# Reshaping a minibinder against a Bacillus head maturation protease

Our target was a ClpP-related head maturation protease from Bacillus, possibly just one domain of the full protein. Its binding site combined an exposed strand at the start of the chain with neighbouring loops and a largely hydrophobic helical surface.

Target sequence: MNIYINSGGGSVFAGIAIYNMIKRHQGYKRVYVDGLAASISSIIALAGDETYIPRNAYYMVHKPWFTVAGNADDLRTHADVLDTVESGMMSIYMENAKEGVTEEQIRQMLTEETWLTGEEASQYFNVRVSDEVAAVACVSDMYKEFKHTPKALTTQQPEDRSAEYMFSF

We began with a 69-residue minibinder, which laid a short strand beside the target's strand and set its first and third helices against the helical surface.

Starting binder: NDDDDVDFYIDDLLEFADYLVELIQDNGGGISEEELSEIVEDYVEDYDDEEVIEIVRESAQYIFELFSQ

The predicted pose of the binder on its target:
């Protein structure tokens, strides 16, 4: 199975299901990051037997998030779900961490929203650096929600959405 | 043999998952389980690998159960 990733993320629960189904697949699994494996996509990237990240591609880790509206009980329930998801993501990251990388290091990376090149990612995770690929394209408007998005990704934005741009959670 | 290898594009599946979340949460009414099934079957119609199709169906059902509550 060949798995191609160029994504800023998406639904955390869909991503967890995808990760588990890939892990259960009996065939040999190769993951290729074409430009970006961010958020839940960074988790899915670790489901393969081999994972390749080009020198000019990015691997980004951060805490899970989603938009929810409701009363206080709904908000508390979703906060508990996010804590459970983060714990699951930490387990997967730790299983795929290089020797000497600590849970504290990775947890700090999630808290700060850490962007890694392919070479930097190979220093923390059991992934392989590959040769540079064609220019990294912006894959979604989710880049506007990230704190530390590399300028290379933001300067490729196809549309100038003035100060009137509204994002709903 | 390259014909035995399955190509699986995560960005397409995650984009479809985001679309389902919007449908389920939109207008407070969302969609029915039958409507979900129709949307999923239309999405997987062009796929020929049973494992990929099953991943899509299970993911869609999980999303539906989570966001319909």
């Amino acid at each position: 199975m060949n798995i191609y990733i160029n994504s800023g993320g998406g639904s955390v629960f869909a991503g967890i299901a995808i990760y588990n189904m890939i892990k259960r697949h009996q065939g040999y699994k190769r993951v290729y990051v074409d430009g970006l494996a961010a958020s839940i996509s960074s988790i899915i990237a670790l489901a393969g037997d081999e994972t390749y990240i080009p020198r000019n591609a990015y691997y980004m880790v951060h805490k899970p998030w989603f938009t929810v509206a409701g009363n206080a009980d709904d908000l508390r329930t979703h906060a508990d779900v996010l804590d459970t998801v983060e714990s699951g993501m930490m387990s997967i990251y730790m299983e795929n961490a290089k020797e000497g990388v600590t849970e504290e290091q990775i947890r700090q990376m999630l808290t700060e929203e850490t962007w890694l090149t392919g070479e930097e990612a190979s220093q923390y995770f059991n992934v392989r650096v590959s040769d540079e690929v064609a220019a990294v394209a912006c894959v979604s408007d989710m880049y506007k929600e990230f704190k530390h998005t590399p300028k290379a990704l933001t300067t490729q934005q196809p549309e100038d959405r003035s100060a009137e741009y509204m994002f709903s959670f | 043999n390259d014909d035995d290898d399955v190509d699986f594009y995560i960005d397409d599946l995650l984009e479809f998952a985001d679309y389902l979340v919007e449908l389920i949460q939109d207008n407070g009414g969302g969609i029915s389980e039958e409507e979900l099934s129709e949307i999923v079957e239309d999405y997987v119609e062009d796929y020929d690998d049973e494992e990929v199709i099953e991943i899509v169906r299970e993911s869609a059902q999980y999303i539906f159960e989570l966001f319909s509550q």

Every structure and outcome here was computed, with no assay behind it. A script chose the swaps, and each mutant was compared with the parent, meaning the best design up to that point.

## 1. Mutant I10P

We started where the binder's first helix begins. There, Ile10 packed against the target's Ile3, Ile5 and Ile44 and made a backbone hydrogen bond with its Tyr4. With I10P, the predicted outcome for binding was no change, and the parent stayed.

Proline kept the hydrophobic contacts but, lacking an amide hydrogen, lost the bond. Its ring suits the start of a helix, which may have offset that loss.

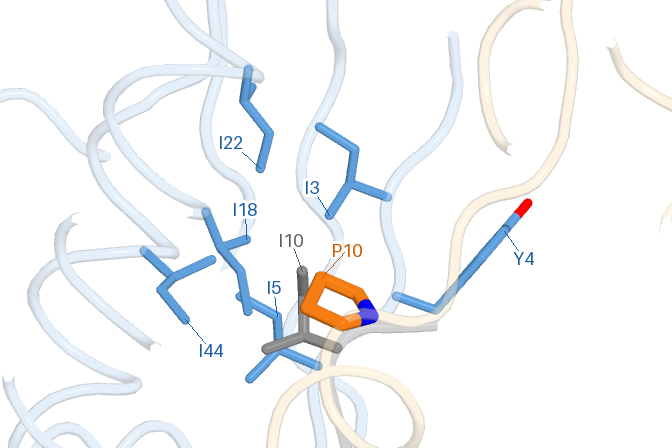
I10P beside target Ile3, Tyr4, Ile5 and Ile44, with the old side chain gray, the new one orange and target residues blue. Only one of the repeated predictions is pictured each time, with dashes for its possible hydrogen bonds; the description keeps to bonds found in a majority of the models.

## 2. Mutant D7Y

On the binder's strand, Asp7 rested against the target's Tyr4. When introduced, D7Y had essentially no effect on predicted binding and was not kept.

The new tyrosine leaned on the same target ring. A larger, aromatic side chain apparently had little to add here.

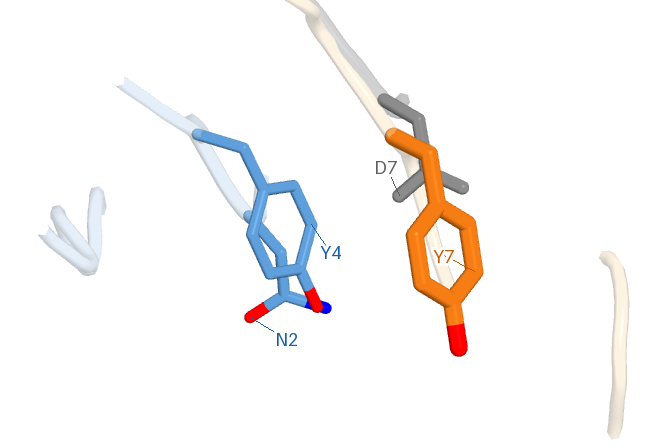
D7Y with target Asn2 and Tyr4.

## 3. Mutant Y62F

Over in the binder's third helix, Tyr62 lay against the target's Phe13. For the Y62F mutant, the modelled affinity held steady, so we retained tyrosine.

Phenylalanine settled against the target's Ala17 instead. The swap removed only a hydroxyl, suggesting that the ring alone was sufficient in this parent.

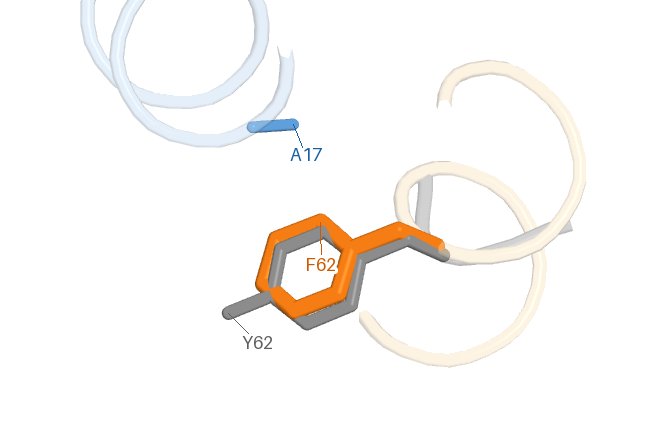
Y62F near target Ala17, with the old binder laid onto the new pose.

## 4. Mutant N1P with Y47M

Next came a pair of swaps, N1P and Y47M, at binder loop positions that had no steady contact with the target. In sum, the prediction was a large improvement, and this mutant became the parent.

Pro1 now packed on the target's Tyr32, while Met47 made no lasting contact. The binder's Asp5 gained packing and a hydrogen bond to the backbone of target Met1, and its Asp7 hydrogen-bonded to target Tyr4. A better-seated amino terminus is a plausible explanation, but the swaps arrived together and neither can claim the credit.

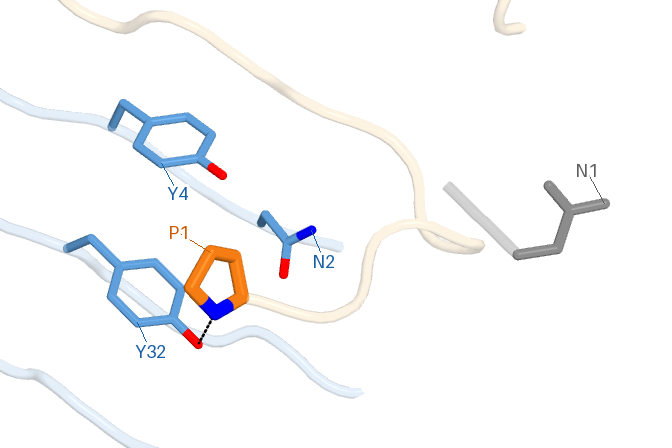
N1P with target Asn2, Tyr4 and Tyr32, the old binder laid onto the new pose.

## 5. Mutant Y62D

We returned to the binder's Tyr62, which in the new parent packed on target Ala17. The change was Y62D, and the computed outcome for binding was a decline. We set it aside.

Aspartate formed a salt bridge with the target's Arg24 but gave up the packing on Ala17. Since phenylalanine had been tolerated, the likely lesson was that a ring covering this surface was worth more than an exposed charge pair.

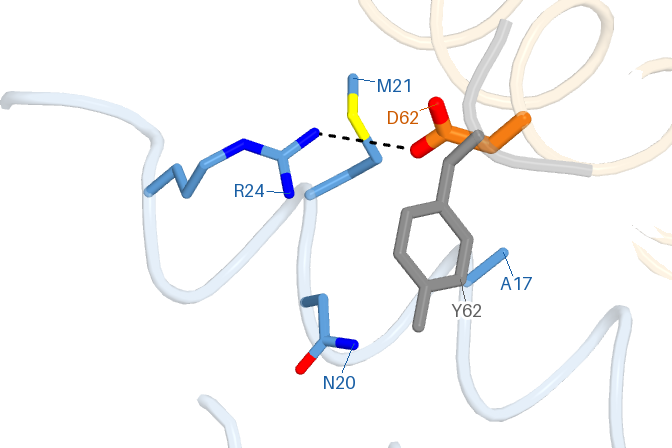
Y62D among target Ala17, Asn20, Met21 and Arg24.

## 6. Mutant Y9Q

Back on the binder's strand, Tyr9 packed against the target's Tyr4. Introducing Y9Q severely impaired predicted binding, and the parent stood.

Glutamine only grazed the target's Tyr4 and Asp34. Further along, the binder's Pro1 and Asp5 lost their holds on target Tyr32 and Met1. A broad ring probably braced the paired strands in a way that a flexible, polar side chain could not.

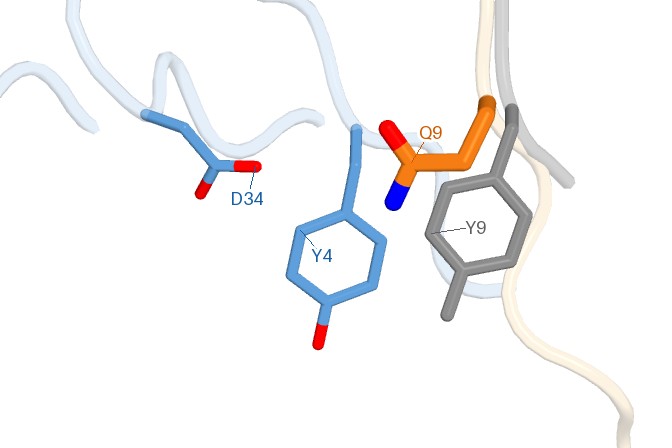
Y9Q with target Tyr4 and Asp34.

## 7. Mutant I55L

Ile55, in the binder's third helix, touched the target's Met1 and His25. For the I55L mutant, the predicted affinity fell sharply, so isoleucine remained.

Leucine packed on target Ile18 and Met21 instead, and the binder's Phe8 lost contact with target Ile22. These isomers are similarly hydrophobic but branch at different carbons, so shape seems to have mattered, perhaps by disturbing the fit of the nearby strand.

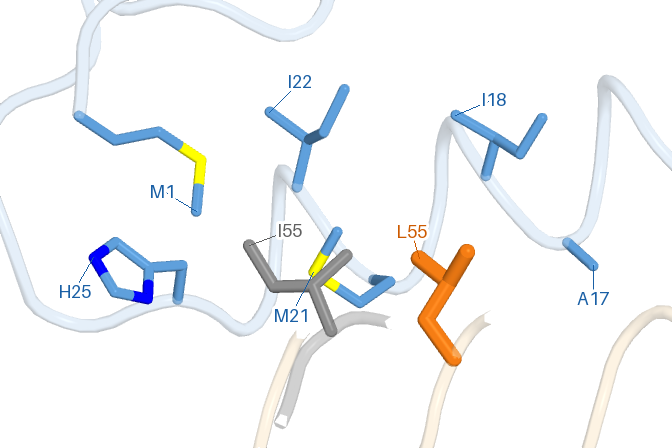
I55L among target Met1, Ile18, Met21, Ile22 and His25.

## 8. Mutant E15K

Glu15 sat in the binder's first helix without any steady target contact, and E15K reversed its charge. The computed verdict was an improvement, giving us a new parent.

Lysine found no steady partner either, although the binder's Leu14 and Ala17 both gained packing on target Ala14. The contacts offered no direct explanation. One possibility is that lysine eased repulsion within this very acidic binder.

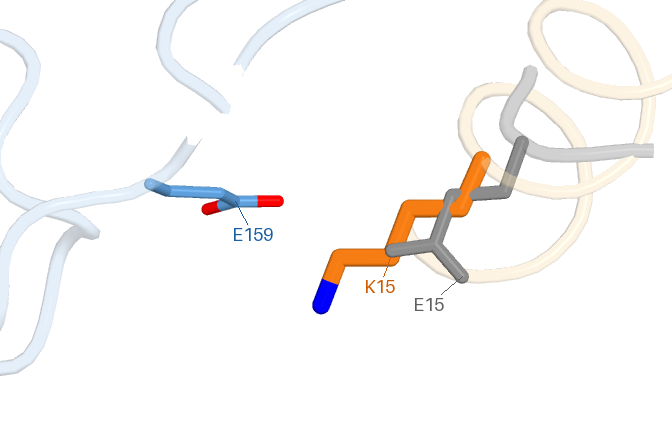
E15K with target Glu159.

## 9. Mutant E22D

Further along that helix, the binder's Glu22 also lacked a lasting target contact. The swap was E22D, and the expected outcome for binding was no change. We kept the parent.

Aspartate made no steady contact either. Shortening a side chain that lay outside the interface, while preserving its charge, presumably altered very little.

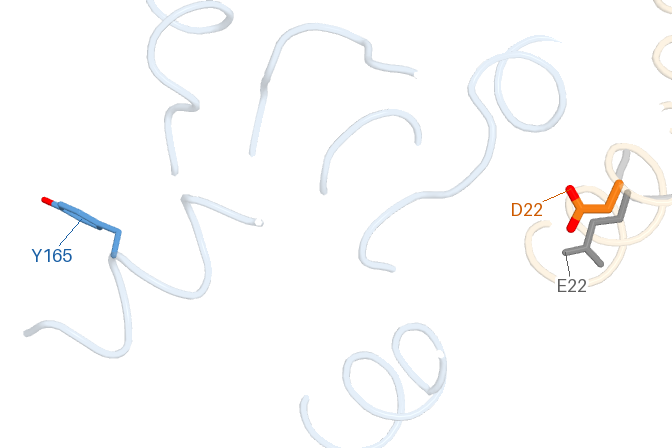
E22D with target Tyr165.

## 10. Mutant F8L

Phe8, on the binder's strand, packed against target Met1, Ile3 and Ile22, while its backbone hydrogen-bonded with target Asn2 and Tyr4. When introduced, F8L improved predicted binding and was carried forward.

Leucine kept all of those interactions. The binder's Val6 gained packing on target Met1 and its Ile10 on target Tyr4, although its Asp7 lost a hydrogen bond to Tyr4. The smaller hydrophobic side chain may have let the strands nestle more comfortably.

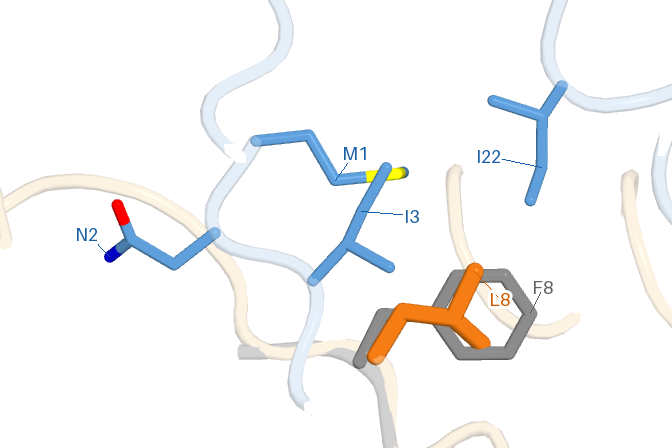
F8L with target Met1, Asn2, Ile3 and Ile22.

## 11. Mutant D2V

Near the binder's amino terminus, Asp2 used its backbone to hydrogen-bond with target Asn2. For the D2V mutant, the computed affinity stayed level, and the parent was unchanged.

Valine preserved that bond, which needed no particular side chain, and added packing on target Arg30. The extra contact was probably too peripheral to count for much.

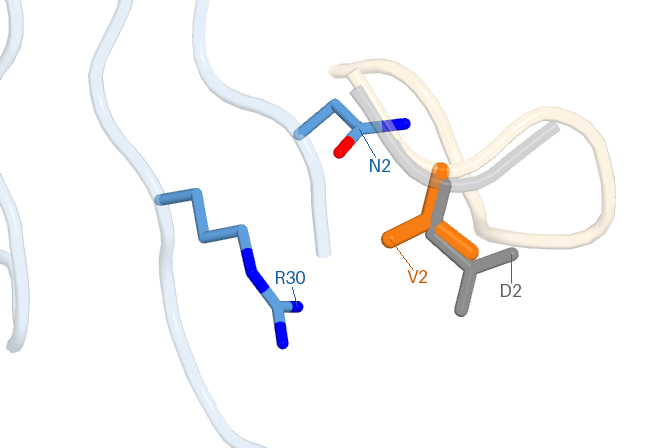
D2V with target Asn2 and Arg30.

## 12. Mutant K15S with L66Q

This mutant combined K15S and L66Q. The binder's Lys15 had no steady target contact, whereas its Leu66, late in the third helix, packed on target Phe13. Together, the swaps were a large predicted setback, and both were dropped.

Neither new residue held a steady contact, and the binder's Tyr62 lost its packing on target Ile16. Replacing the hydrophobic partner of Phe13 with a polar amide could have been costly. But the mutant also removed a lysine that had helped earlier, so we could not divide the blame.

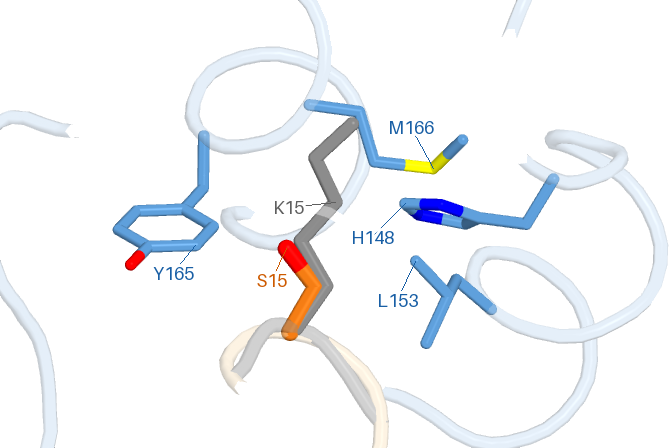
K15S with target His148, Leu153, Tyr165 and Met166, the old binder laid onto the new pose.

## 13. Mutant D18T

In the binder's first helix, Asp18 touched target Gly10 and hydrogen-bonded to the backbone of target Ser11. With D18T, the modelled outcome for binding was an improvement, and this became the parent.

Threonine kept the bond and also packed on Ser11. The binder's Leu14 gained target Gly10 and Ile40, and its Val21 gained target Phe13, while Pro1, Asp2 and Asp5 at its terminus lost interactions. Threonine likely supplied the hydrogen bond without the cost of partly burying a charge.

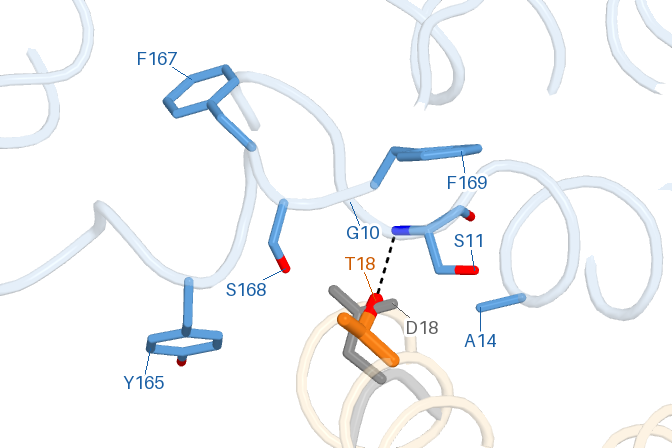
D18T with target Gly10, Ser11, Ala14 and Tyr165.

## 14. Mutant V21I

One helical turn away, the binder's Val21 packed on target Ser11, Phe13 and Ala14. Introducing V21I greatly weakened predicted binding, so valine stayed.

Isoleucine still touched Phe13 and Ala14 but lost Ser11. The binder's Asp11 also let go of target Asn6, and its Tyr62 of target Ile16. This looked like a tight space, where even one added carbon could nudge the helices out of place.

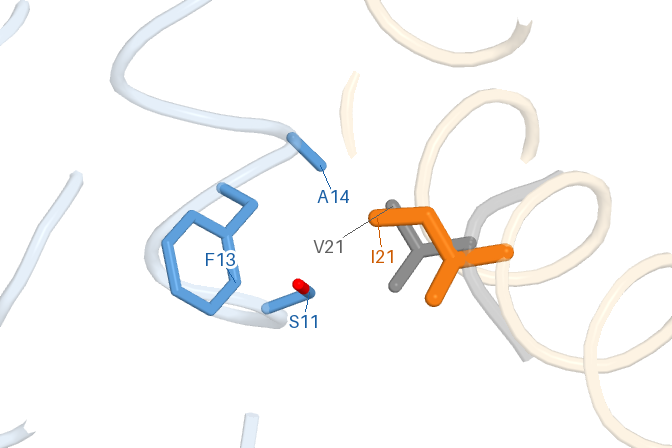
V21I against target Ser11, Phe13 and Ala14.

## 15. Mutant I55D

We revisited the binder's Ile55, which now packed on target Met1. For the I55D mutant, the expected affinity declined, and the swap was discarded.

Aspartate touched target Met21 instead, while the binder's Asp11 lost target Asn6 and its Val21 lost target Phe13. A charge is a poor match for methionines, but leucine had fared even worse against its own parent. Both replacements lost Met1, pointing to isoleucine's particular fit as the likely common factor.

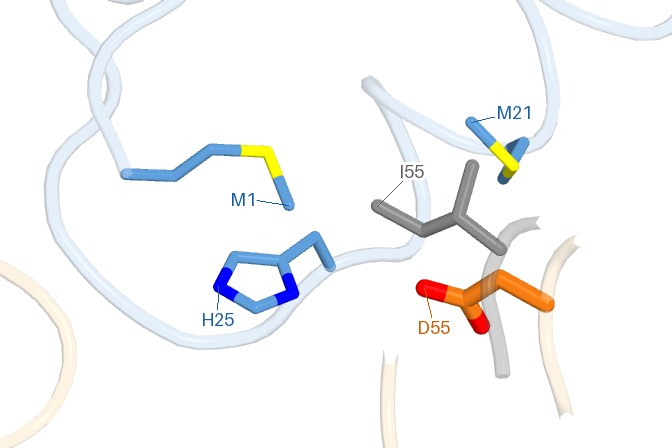
I55D with target Met1, Met21 and His25.

## 16. Mutant D7Q

In this parent, the binder's Asp7 hydrogen-bonded to target Asn2 and packed on target Tyr4. The prediction for D7Q was a neutral change, and we stayed with aspartate.

Glutamine kept the packing and moved its hydrogen bond to Tyr4. Taken with the earlier tyrosine swap, this suggested a forgiving position, where quite different side chains could rest on the same ring.

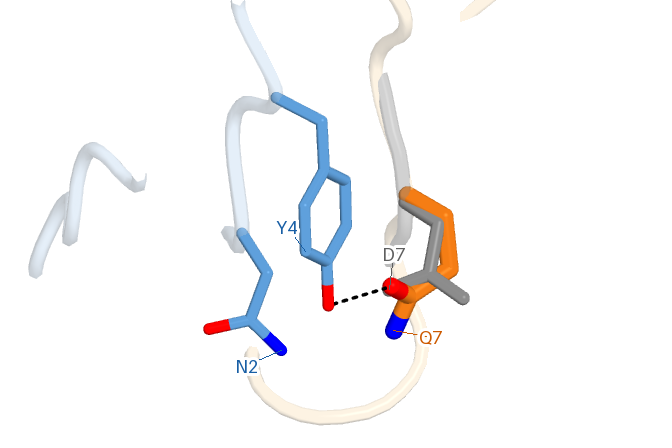
D7Q with target Asn2 and Tyr4.

## 17. Mutant V6P with S59M

Here V6P came together with S59M. Just before the binder's strand, Val6 packed on target Met1 and made a backbone hydrogen bond with target Asn2. In the third helix, Ser59 only brushed target Ala17, Ile18 and Met21. The computed outcome for binding was no change, so neither swap was kept.

Proline preserved valine's interactions, and methionine packed on Ile18 and Met21. The binder's terminus regained contacts, but its Asp11 lost target Asn6 and its Glu58 lost target Met21. Gains and losses may have cancelled, though the effect of each swap remained unknown.

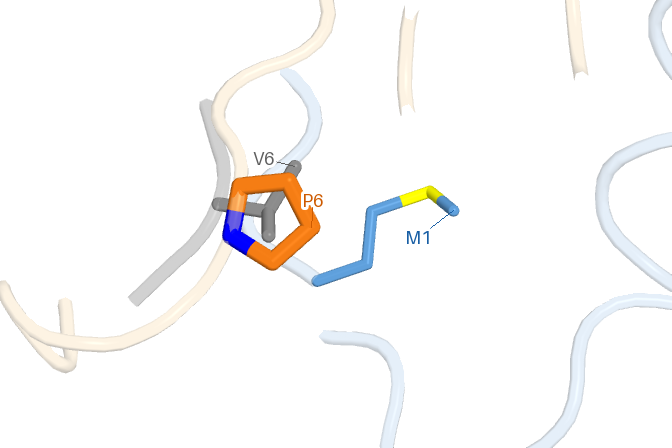
V6P beside target Met1.

## 18. Mutant L14N

Leu14, in the binder's first helix, nestled among target Gly9, Gly10, Ala14, Ile18, Ile40 and Ile44. When introduced, L14N impaired predicted binding, and the parent stood.

Asparagine hydrogen-bonded to the backbone of Gly9 but kept only Ile18 as a packing partner. The new bond apparently could not repay the loss of a well-filled hydrophobic pocket.

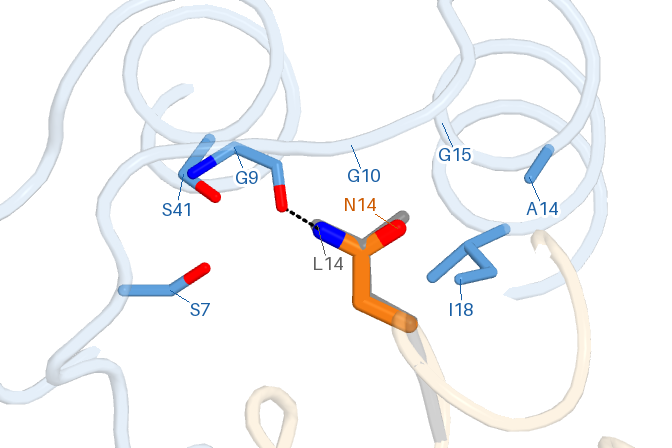
L14N among target Gly9, Gly10, Ala14 and Ile18.

## What this target wants from a binder

The best design was the mutant from step 13, carrying N1P, F8L, E15K, D18T and Y47M. It was predicted to bind far better than the starting design, with a confidently modelled interface.

Final binder: PDDDDVDLYIDDLLKFATYLVELIQDNGGGISEEELSEIVEDYVEDMDDEEVIEIVRESAQYIFELFSQ

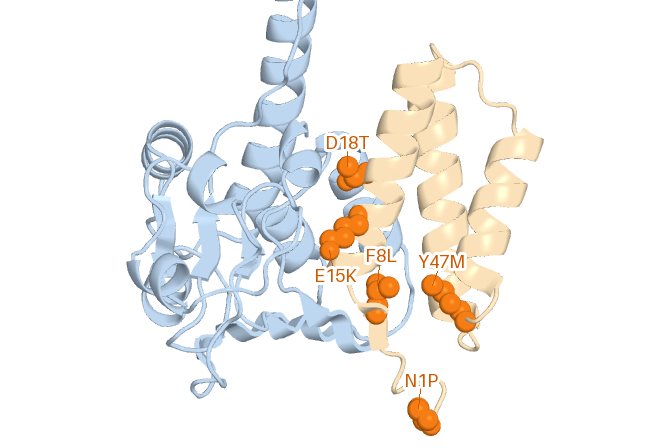
The final complex, with the target pale blue, the binder pale orange and the side chains that differ from the start as orange spheres.

The predictions favored a binder strand paired with the target's Asn2 and Tyr4. On that strand, they preferred leucine to phenylalanine at position 8 and an aromatic ring at 9, with a hydrophobic residue following at 10. Position 7 was permissive.

In the binder's first helix, they favored leucine at 14 for the hydrophobic pocket, threonine at 18 for the backbone of target Ser11, and compact valine at 21. Lysine beat glutamate at 15 despite having no steady contact. In the third helix, they favored isoleucine at 55 and a ring at 62. Leucine at 66, against target Phe13, seemed worth keeping, as did the Pro1 and Met47 pair, though none of these was tested alone.

Above all, the predictions argued against trading hydrophobic packing for an isolated hydrogen bond or salt bridge, and against assuming that a conservative swap at 21 or 55 would fit.